Side chains at the interface of a minibinder and a DUF2642 protein

The target was a DUF2642 domain-containing protein from Peribacillus deserti: MAGGRSSSSNTGGGSMDSPSGRARLAFREFLQQSVGKRALFLTAEFPFLYIGEILEIIEDYVRVAVDTTEQPVFEDRNWIIHIDAIQVLYIETEGFPKIPELKD

The starting design was a minibinder of 72 residues: SEREREIARQFEVVVELAETAPNILLNGRTRESLARRARALYARATEPRTRRVLRRFKRVLRRRYGLVIEFQ

A model of the two together, with the target as the first chain:
Amino acid sequence: MAGGRSSSSNTGGGSMDSPSGRARLAFREFLQQSVGKRALFLTAEFPFLYIGEILEIIEDYVRVAVDTTEQPVFEDRNWIIHIDAIQVLYIETEGFPKIPELKD
Amino acid sequence: SEREREIARQFEVVVELAETAPNILLNGRTRESLARRARALYARATEPRTRRVLRRFKRVLRRRYGLVIEFQ
Repeated sequence: MAGGRSSSSNTGGGSMDSPSGRARLAFREFLQQSVGKRALFLTAEFPFLYIGEILEIIEDYVRVAVDTTEQPVFEDRNWIIHIDAIQVLYIETEGFPKIPELKD
Repeated sequence: SEREREIARQFEVVVELAETAPNILLNGRTRESLARRARALYARATEPRTRRVLRRFKRVLRRRYGLVIEFQ
């Protein structure tokens, strides 16, 4: 329970901590709700793109059973991704588009 | 280069989803680093496909997130 100052200022625009704190909590909560679903992660570090099933969330890390990357040697393996490294997240959800294949 | 083509393929998937899927999420904590990454890739790009994908990405970021990227 890190936020001992939950009543801190809520000025919103330009605040150093408010939007990022809420975004991180929303990110982690959304990932928790998405365990068992196939997802796309674009990250800041090699190999950058991961596609696979979300297995669990451990603190600030996501464990993913990766089925697709640009580097075939990393496919069919579990990866641990820090949520702060995720730049883009897409969860395959009924009624929404499927993750496209990587195209040559 | 092959690395450039890999990057283009990665961004193209992201762009296609961002153009068609309202539920795709951009992590607000990393949005500026993503913008810097796109800018650097555009500046170094040697293939028309890479630049086209990055221009589509720029458009999507502006429309959906209000994030403006200036390519040099």

The site centered on the target strand from Gln87 to Ile91. A long binder loop ran beside it, making backbone hydrogen bonds to the target's Gln87 and Leu89. The binder's first helix lay across the target's Leu42, Glu70, Tyr90 and Pro100, its second met Gln87 and Phe48, and its third reached the end of the target's C-terminal tail. Every structure and binding change described here was computed, not observed in an experiment.

Each trial made one or more swaps in the working design, meaning the best binder so far, initially the starting sequence.

Trial 1 was N23F+S33L. In the binder's loop, Asn23 had rested against the target's Tyr90 and Phe96, while Ser33 in the second helix had hydrogen bonded to the target's Gln87. The predicted outcome for engagement of the target was a large loss. The variant could not be placed reliably, so its contacts were unknown. Leucine cannot make serine's side-chain hydrogen bond, and phenylalanine may have crowded the loop, but either swap could have been responsible.

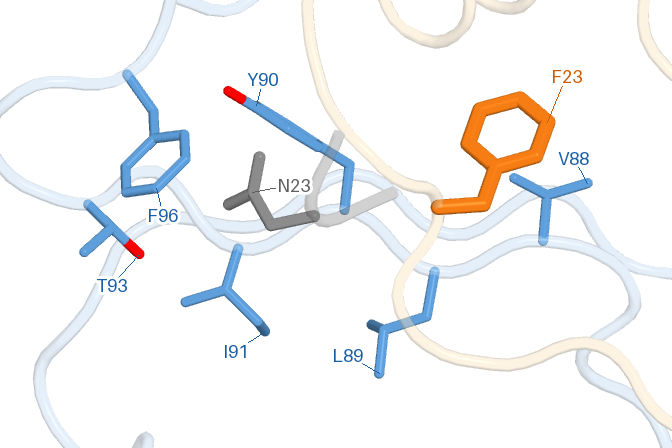
N23F laid onto the earlier pose, with the old side chain gray, the new one orange, and target residues including Tyr90 and Phe96 blue. These views use one predicted model apiece and draw its polar contacts as dashes; only those that persist from model to model count as bonds in the text.

Trial 2, R49E, changed a third-helix arginine that had hydrogen bonded to the backbone of the target's Lys103 and Asp104. Following the swap, the modelled complex was far less stable. Glu49 made no lasting contact, and the binder's first helix lost contacts with the target's Gln71, Leu102 and Lys103. Glutamate cannot donate hydrogen bonds as arginine does, and the target's acidic end probably repelled it.

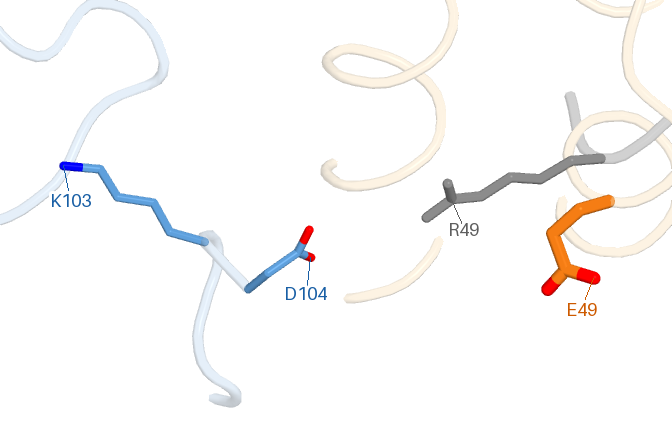
R49E beside the target's Lys103 and Asp104.

Trial 3 was A21W+R49Y. The binder's loop residue Ala21 had nestled against the target's Tyr90 and Pro97, and its Arg49 had held the backbone of the tail. On a quick computational pass, the pair seemed to hurt binding badly. No dependable arrangement emerged. Tryptophan may have been too large for the space, and tyrosine lacked arginine's charge, but the two effects were not separated.

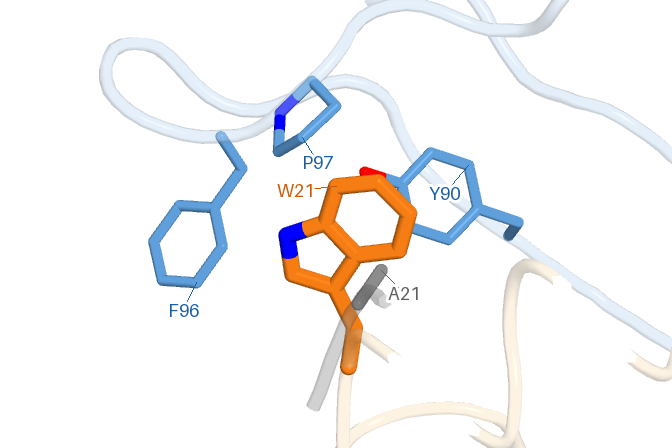
A21W with the target's Tyr90, Phe96 and Pro97.

Trial 4, R9K+L17F, altered the first helix, where Arg9 had formed a salt bridge with the target's Glu70 and touched Lys103. The binder's Leu17 had sat among the target's Tyr90, Ile99 and Pro100. The pair was expected to weaken binding greatly, and the binder's position became uncertain. Both swaps kept their chemical class, so lysine's shorter reach or phenylalanine's rigid ring may have mattered.

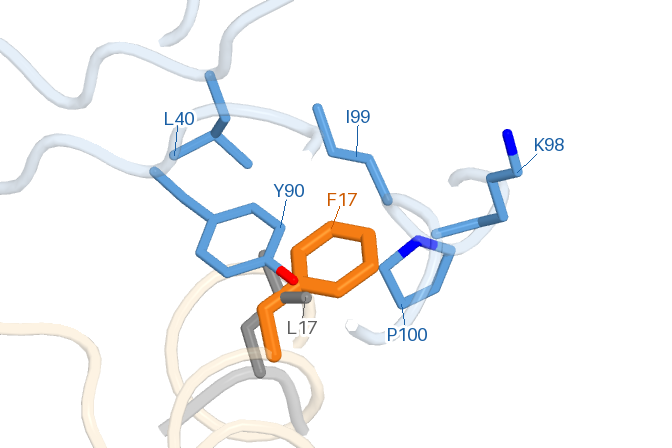
L17F laid onto the earlier pose, near the target's Tyr90, Ile99 and Pro100.

Trial 5 was R9Y+P22Y, replacing the same salt-bridging arginine and a loop proline that had leaned on the target's Phe96. In silico, affinity fell steeply. The binder adopted a different pose, with Tyr22 against the target's Tyr90, Phe96 and Pro97, and its Tyr9 without a stable partner. Wider aromatic contact apparently did not make up for losing the salt bridge, proline's restraint on the loop, or both.

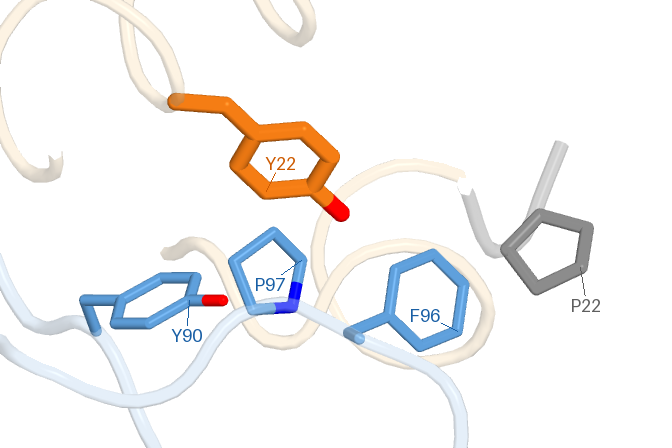
P22Y with the target's Tyr90, Phe96 and Pro97, the old binder laid onto the new pose.

Trial 6 was E16K+T20S, both in the first helix. Glu16 had formed a salt bridge with the target's Lys103, and Thr20 had only grazed the target's Pro97. The variant was predicted to bind about as strongly and was not kept. Lys16 lay against the target's Pro100, Ser20 stayed marginal, and the binder's Arg49 added contact with the target's Asp104. This salt bridge seemed dispensable, or else was compensated.

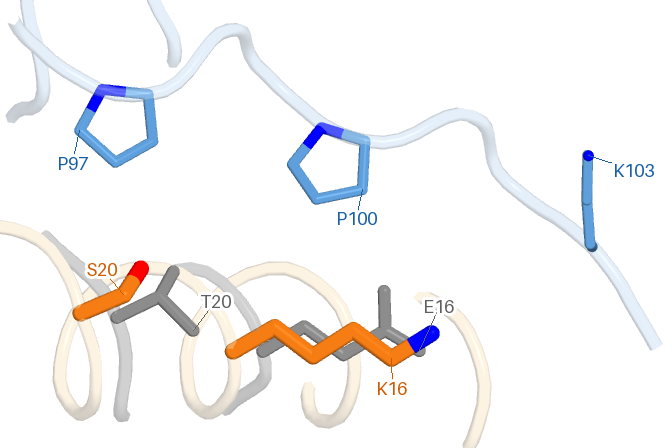
E16K+T20S near the target's Pro97, Pro100 and Lys103.

Trial 7 was R9V+I24M. The binder's Arg9 had paired with the target's Glu70, and its loop residue Ile24 had covered the target's Val88 and Tyr90. The computed outcome for engagement was a loss. Met24 kept the same neighbors, while Val9 touched the target's Leu102 and Lys103. The missing salt bridge was a plausible cause, though methionine's flexibility could also have carried a cost.

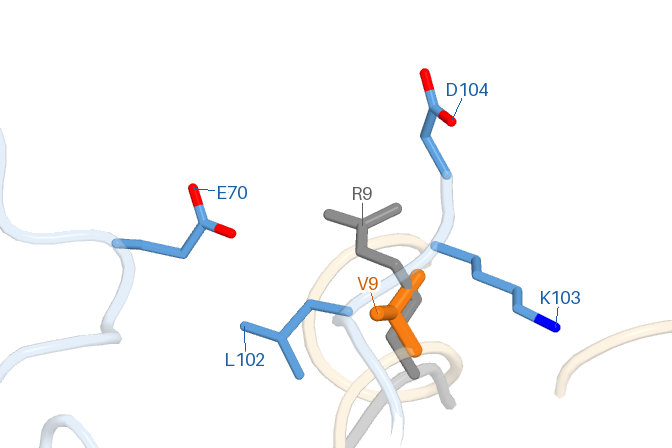
R9V with the target's Glu70, Leu102 and Lys103.

Trial 8, T30N, changed a loop threonine that had hydrogen bonded to the backbone of the target's Ile86 and rested on Gln87. Following the swap, the modelled complex was less stable. Asn30 kept both contacts and added a bond to the backbone of the target's Asp84, but contacts with the target's Gln71, Leu42 and Arg24 were lost elsewhere. Although the binder's Leu26 now met the target's Val88, the disturbance seemed to outweigh the gains.

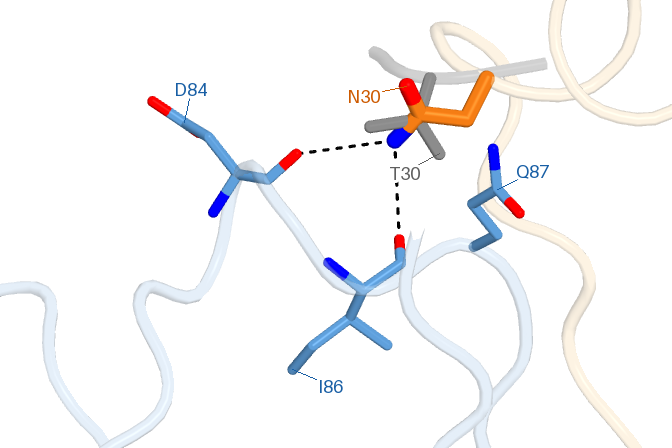
T30N beside the target's Asp84, Ile86 and Gln87.

Trial 9 was L25Y. In the binder's loop, Leu25 had touched the target's Phe30 and Leu89 and paired with the Leu89 backbone. The calculation suggested that the swap hurt binding. Tyr25 kept its hold on Leu89 but met the target's Phe27 in place of Phe30. A larger ring with a polar tip probably suited this hydrophobic patch less well.

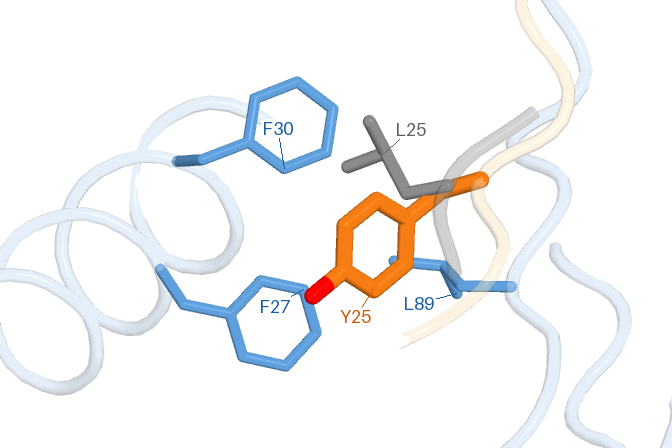
L25Y among the target's Phe27, Phe30 and Leu89.

Trial 10, I24Y, replaced the loop isoleucine that had spanned the target's Val88 and Tyr90. It was expected to weaken binding severely. Tyr24 retained only the contact with Val88, suggesting that a long, flat side chain could not fit against both strand residues as a compact, branched one had.

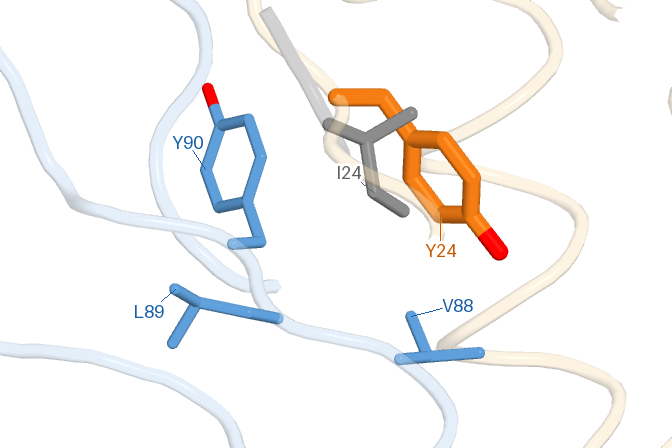
I24Y with the target's Val88, Leu89 and Tyr90.

Trial 11 was L25F+R29I, both in the loop. Leu25 had touched the target's Phe30 and Leu89, while Arg29 had formed a salt bridge with the target's Asp84 and lain against its like-charged Arg24. In silico, affinity was about unchanged, and the pair was not kept. Phe25 traded the target's Phe30 for Phe27, as tyrosine had. Ile29 still touched the target's Arg24, shedding both the salt bridge and the repulsion. Gains and losses may have cancelled.

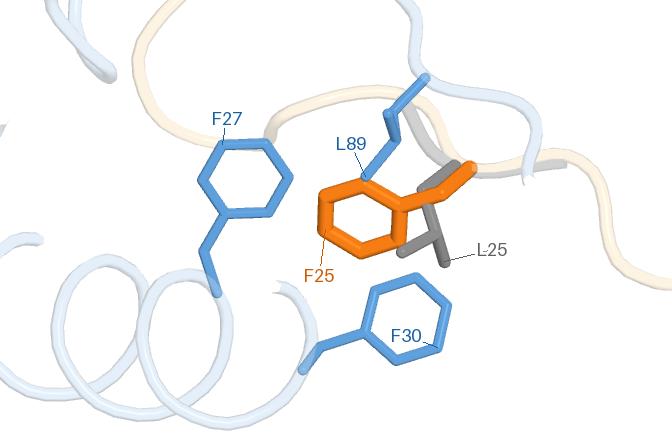
L25F among the target's Phe27, Phe30 and Leu89.

Trial 12, A21I, changed only the loop alanine beside the target's Tyr90 and Pro97. The variant was predicted to bind far less strongly, and no trustworthy placement was found. Together with the earlier tryptophan variant, this suggested that the position had little room beyond a methyl group.

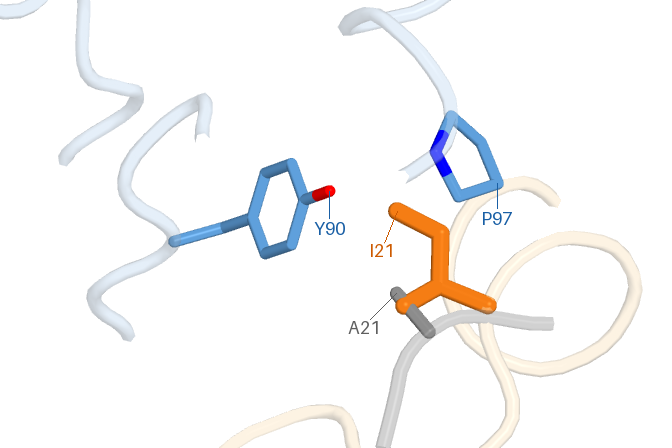
A21I beside the target's Tyr90 and Pro97.

Trial 13 was R3Y+L25V. Arg3, early in the binder's first helix, had made no consistent contact, while Leu25 had sat on the target's Phe30 and Leu89. The predicted outcome for engagement was an improvement, and this became the working design. Tyr3 reached the target's Phe48, Val25 preserved leucine's contacts, and the binder's Arg29 gained hydrogen bonds to the target's Ser20 and contact with its Ala23. The new aromatic contact, a loop settling around the smaller valine, or both could have helped.

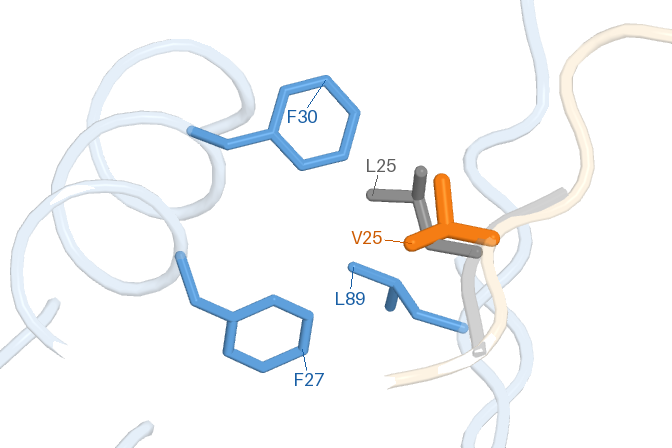
L25V among the target's Phe27, Phe30 and Leu89.

Trial 14, Y65F, removed a hydroxyl from a third-helix residue with no regular target contact. Following the swap, the modelled complex was more stable, so Y65F joined R3Y+L25V in the working design. Phe65 also stayed off the target. The binder's Gln10 moved its hydrogen bond from the backbone of the target's Pro47 to that of Leu49, its Asn27 regained a bond to the target's Ile83 backbone, and its Val14 left the target's Val88. These shifts did not clearly explain the gain, which may have come from packing within the binder.

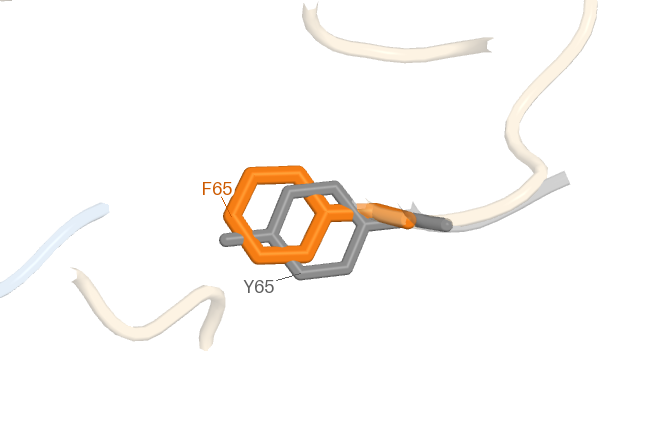
Y65F, with no target residue close enough to be drawn.

Trial 15 was L17R+L26F. The binder's Leu17 had lain among the target's Tyr90, Ile99 and Pro100, while Leu26 in the loop had merely brushed the target's Gln87 and Val88. By computation, the pair seemed to hurt binding greatly, leaving no reliable geometry to inspect. A charge in that hydrophobic cluster was a likely problem, although added bulk in the loop could not be excluded.

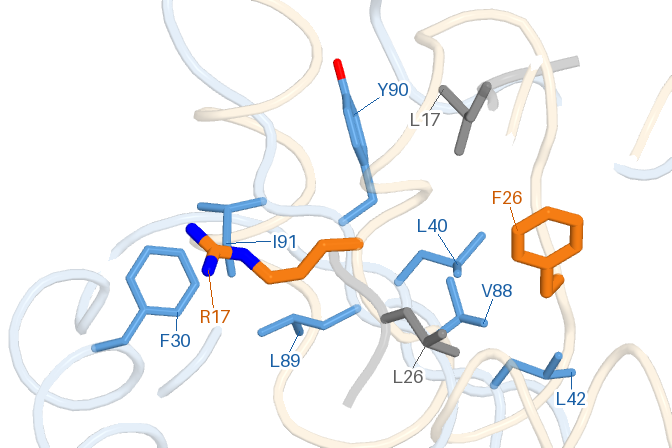
L17R+L26F laid onto the earlier pose, near target residues including Leu40, Val88 and Tyr90.

Trial 16 was V14F+E16W, in the first helix. In the working design, Val14 had touched the target's Leu42, and Glu16 the target's Pro100. The pair was expected to weaken binding sharply, and the complex could not be modelled with confidence. Either large ring may have kept the helix from lying flush.

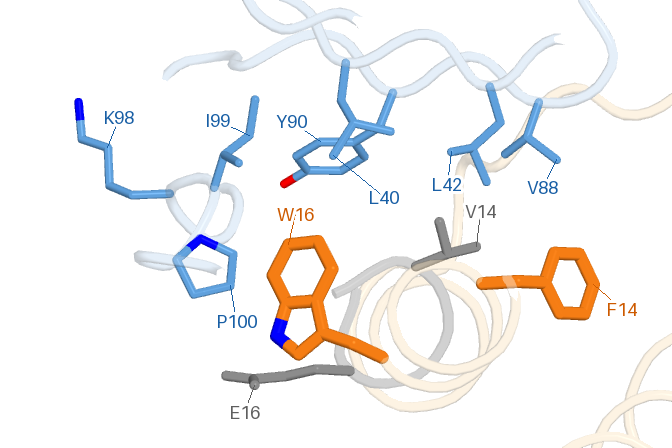
V14F+E16W near target residues including Leu42, Val88 and Pro100.

Trial 17, Q10E, changed a first-helix glutamine that had hydrogen bonded to the backbone of the target's Leu49 and touched both Leu49 and Glu70. In silico, affinity fell. Glu10 kept those neighbors but lost the bond and put a negative charge beside the target's Glu70. That probably outweighed the restored contacts of the binder's Val14 and Thr30 with the target's Val88 and Ile86, respectively.

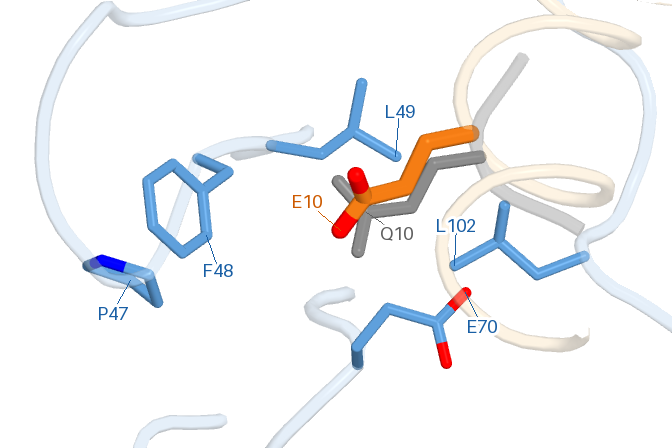
Q10E with the target's Pro47, Leu49 and Glu70.

The best design overall came from trial 14, carried R3Y+L25V+Y65F, and was predicted to bind better than the start: SEYEREIARQFEVVVELAETAPNIVLNGRTRESLARRARALYARATEPRTRRVLRRFKRVLRRRFGLVIEFQ

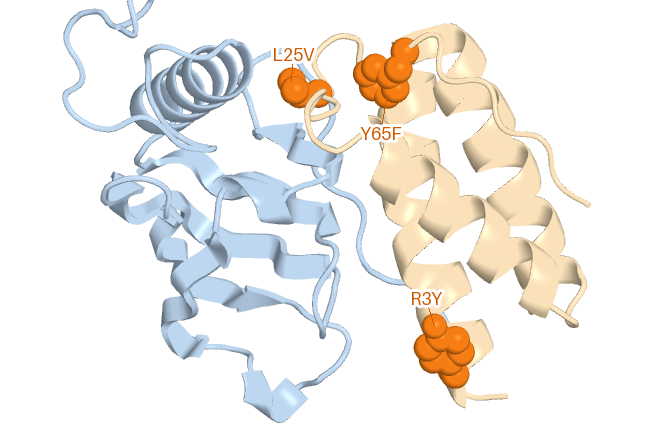
The final complex, with the target pale blue, the binder pale orange, and side chains that differ from the start as orange spheres.

For this target, the predictions favored a closely fitting binder loop with modest side chains: alanine at 21, isoleucine at 24, a small aliphatic residue at 25 and threonine at 30. The binder's Val25 and Asn27 paired with the backbone of the target strand, while its Ser33 and Arg37 hydrogen bonded to the target's Gln87. Bulk at 21 and tyrosine at 24 or 25 were disfavored.

On the binder's helices, the predictions favored a neutral hydrogen bond donor at 10 and arginine at 49, with glutamate to be avoided at both. They also supported keeping Arg9 opposite the target's Glu70 and aliphatic residues at 14 and 17, though these were changed only in pairs. Likewise, the binder's Tyr3 and Val25 were favored together, with neither isolated, whereas its Phe65 was favored on its own, away from the interface. Overall, predicted binding was best served by snug hydrophobic contacts, preserved backbone hydrogen bonds and no new negative charge near the target's Glu70 or its C-terminus.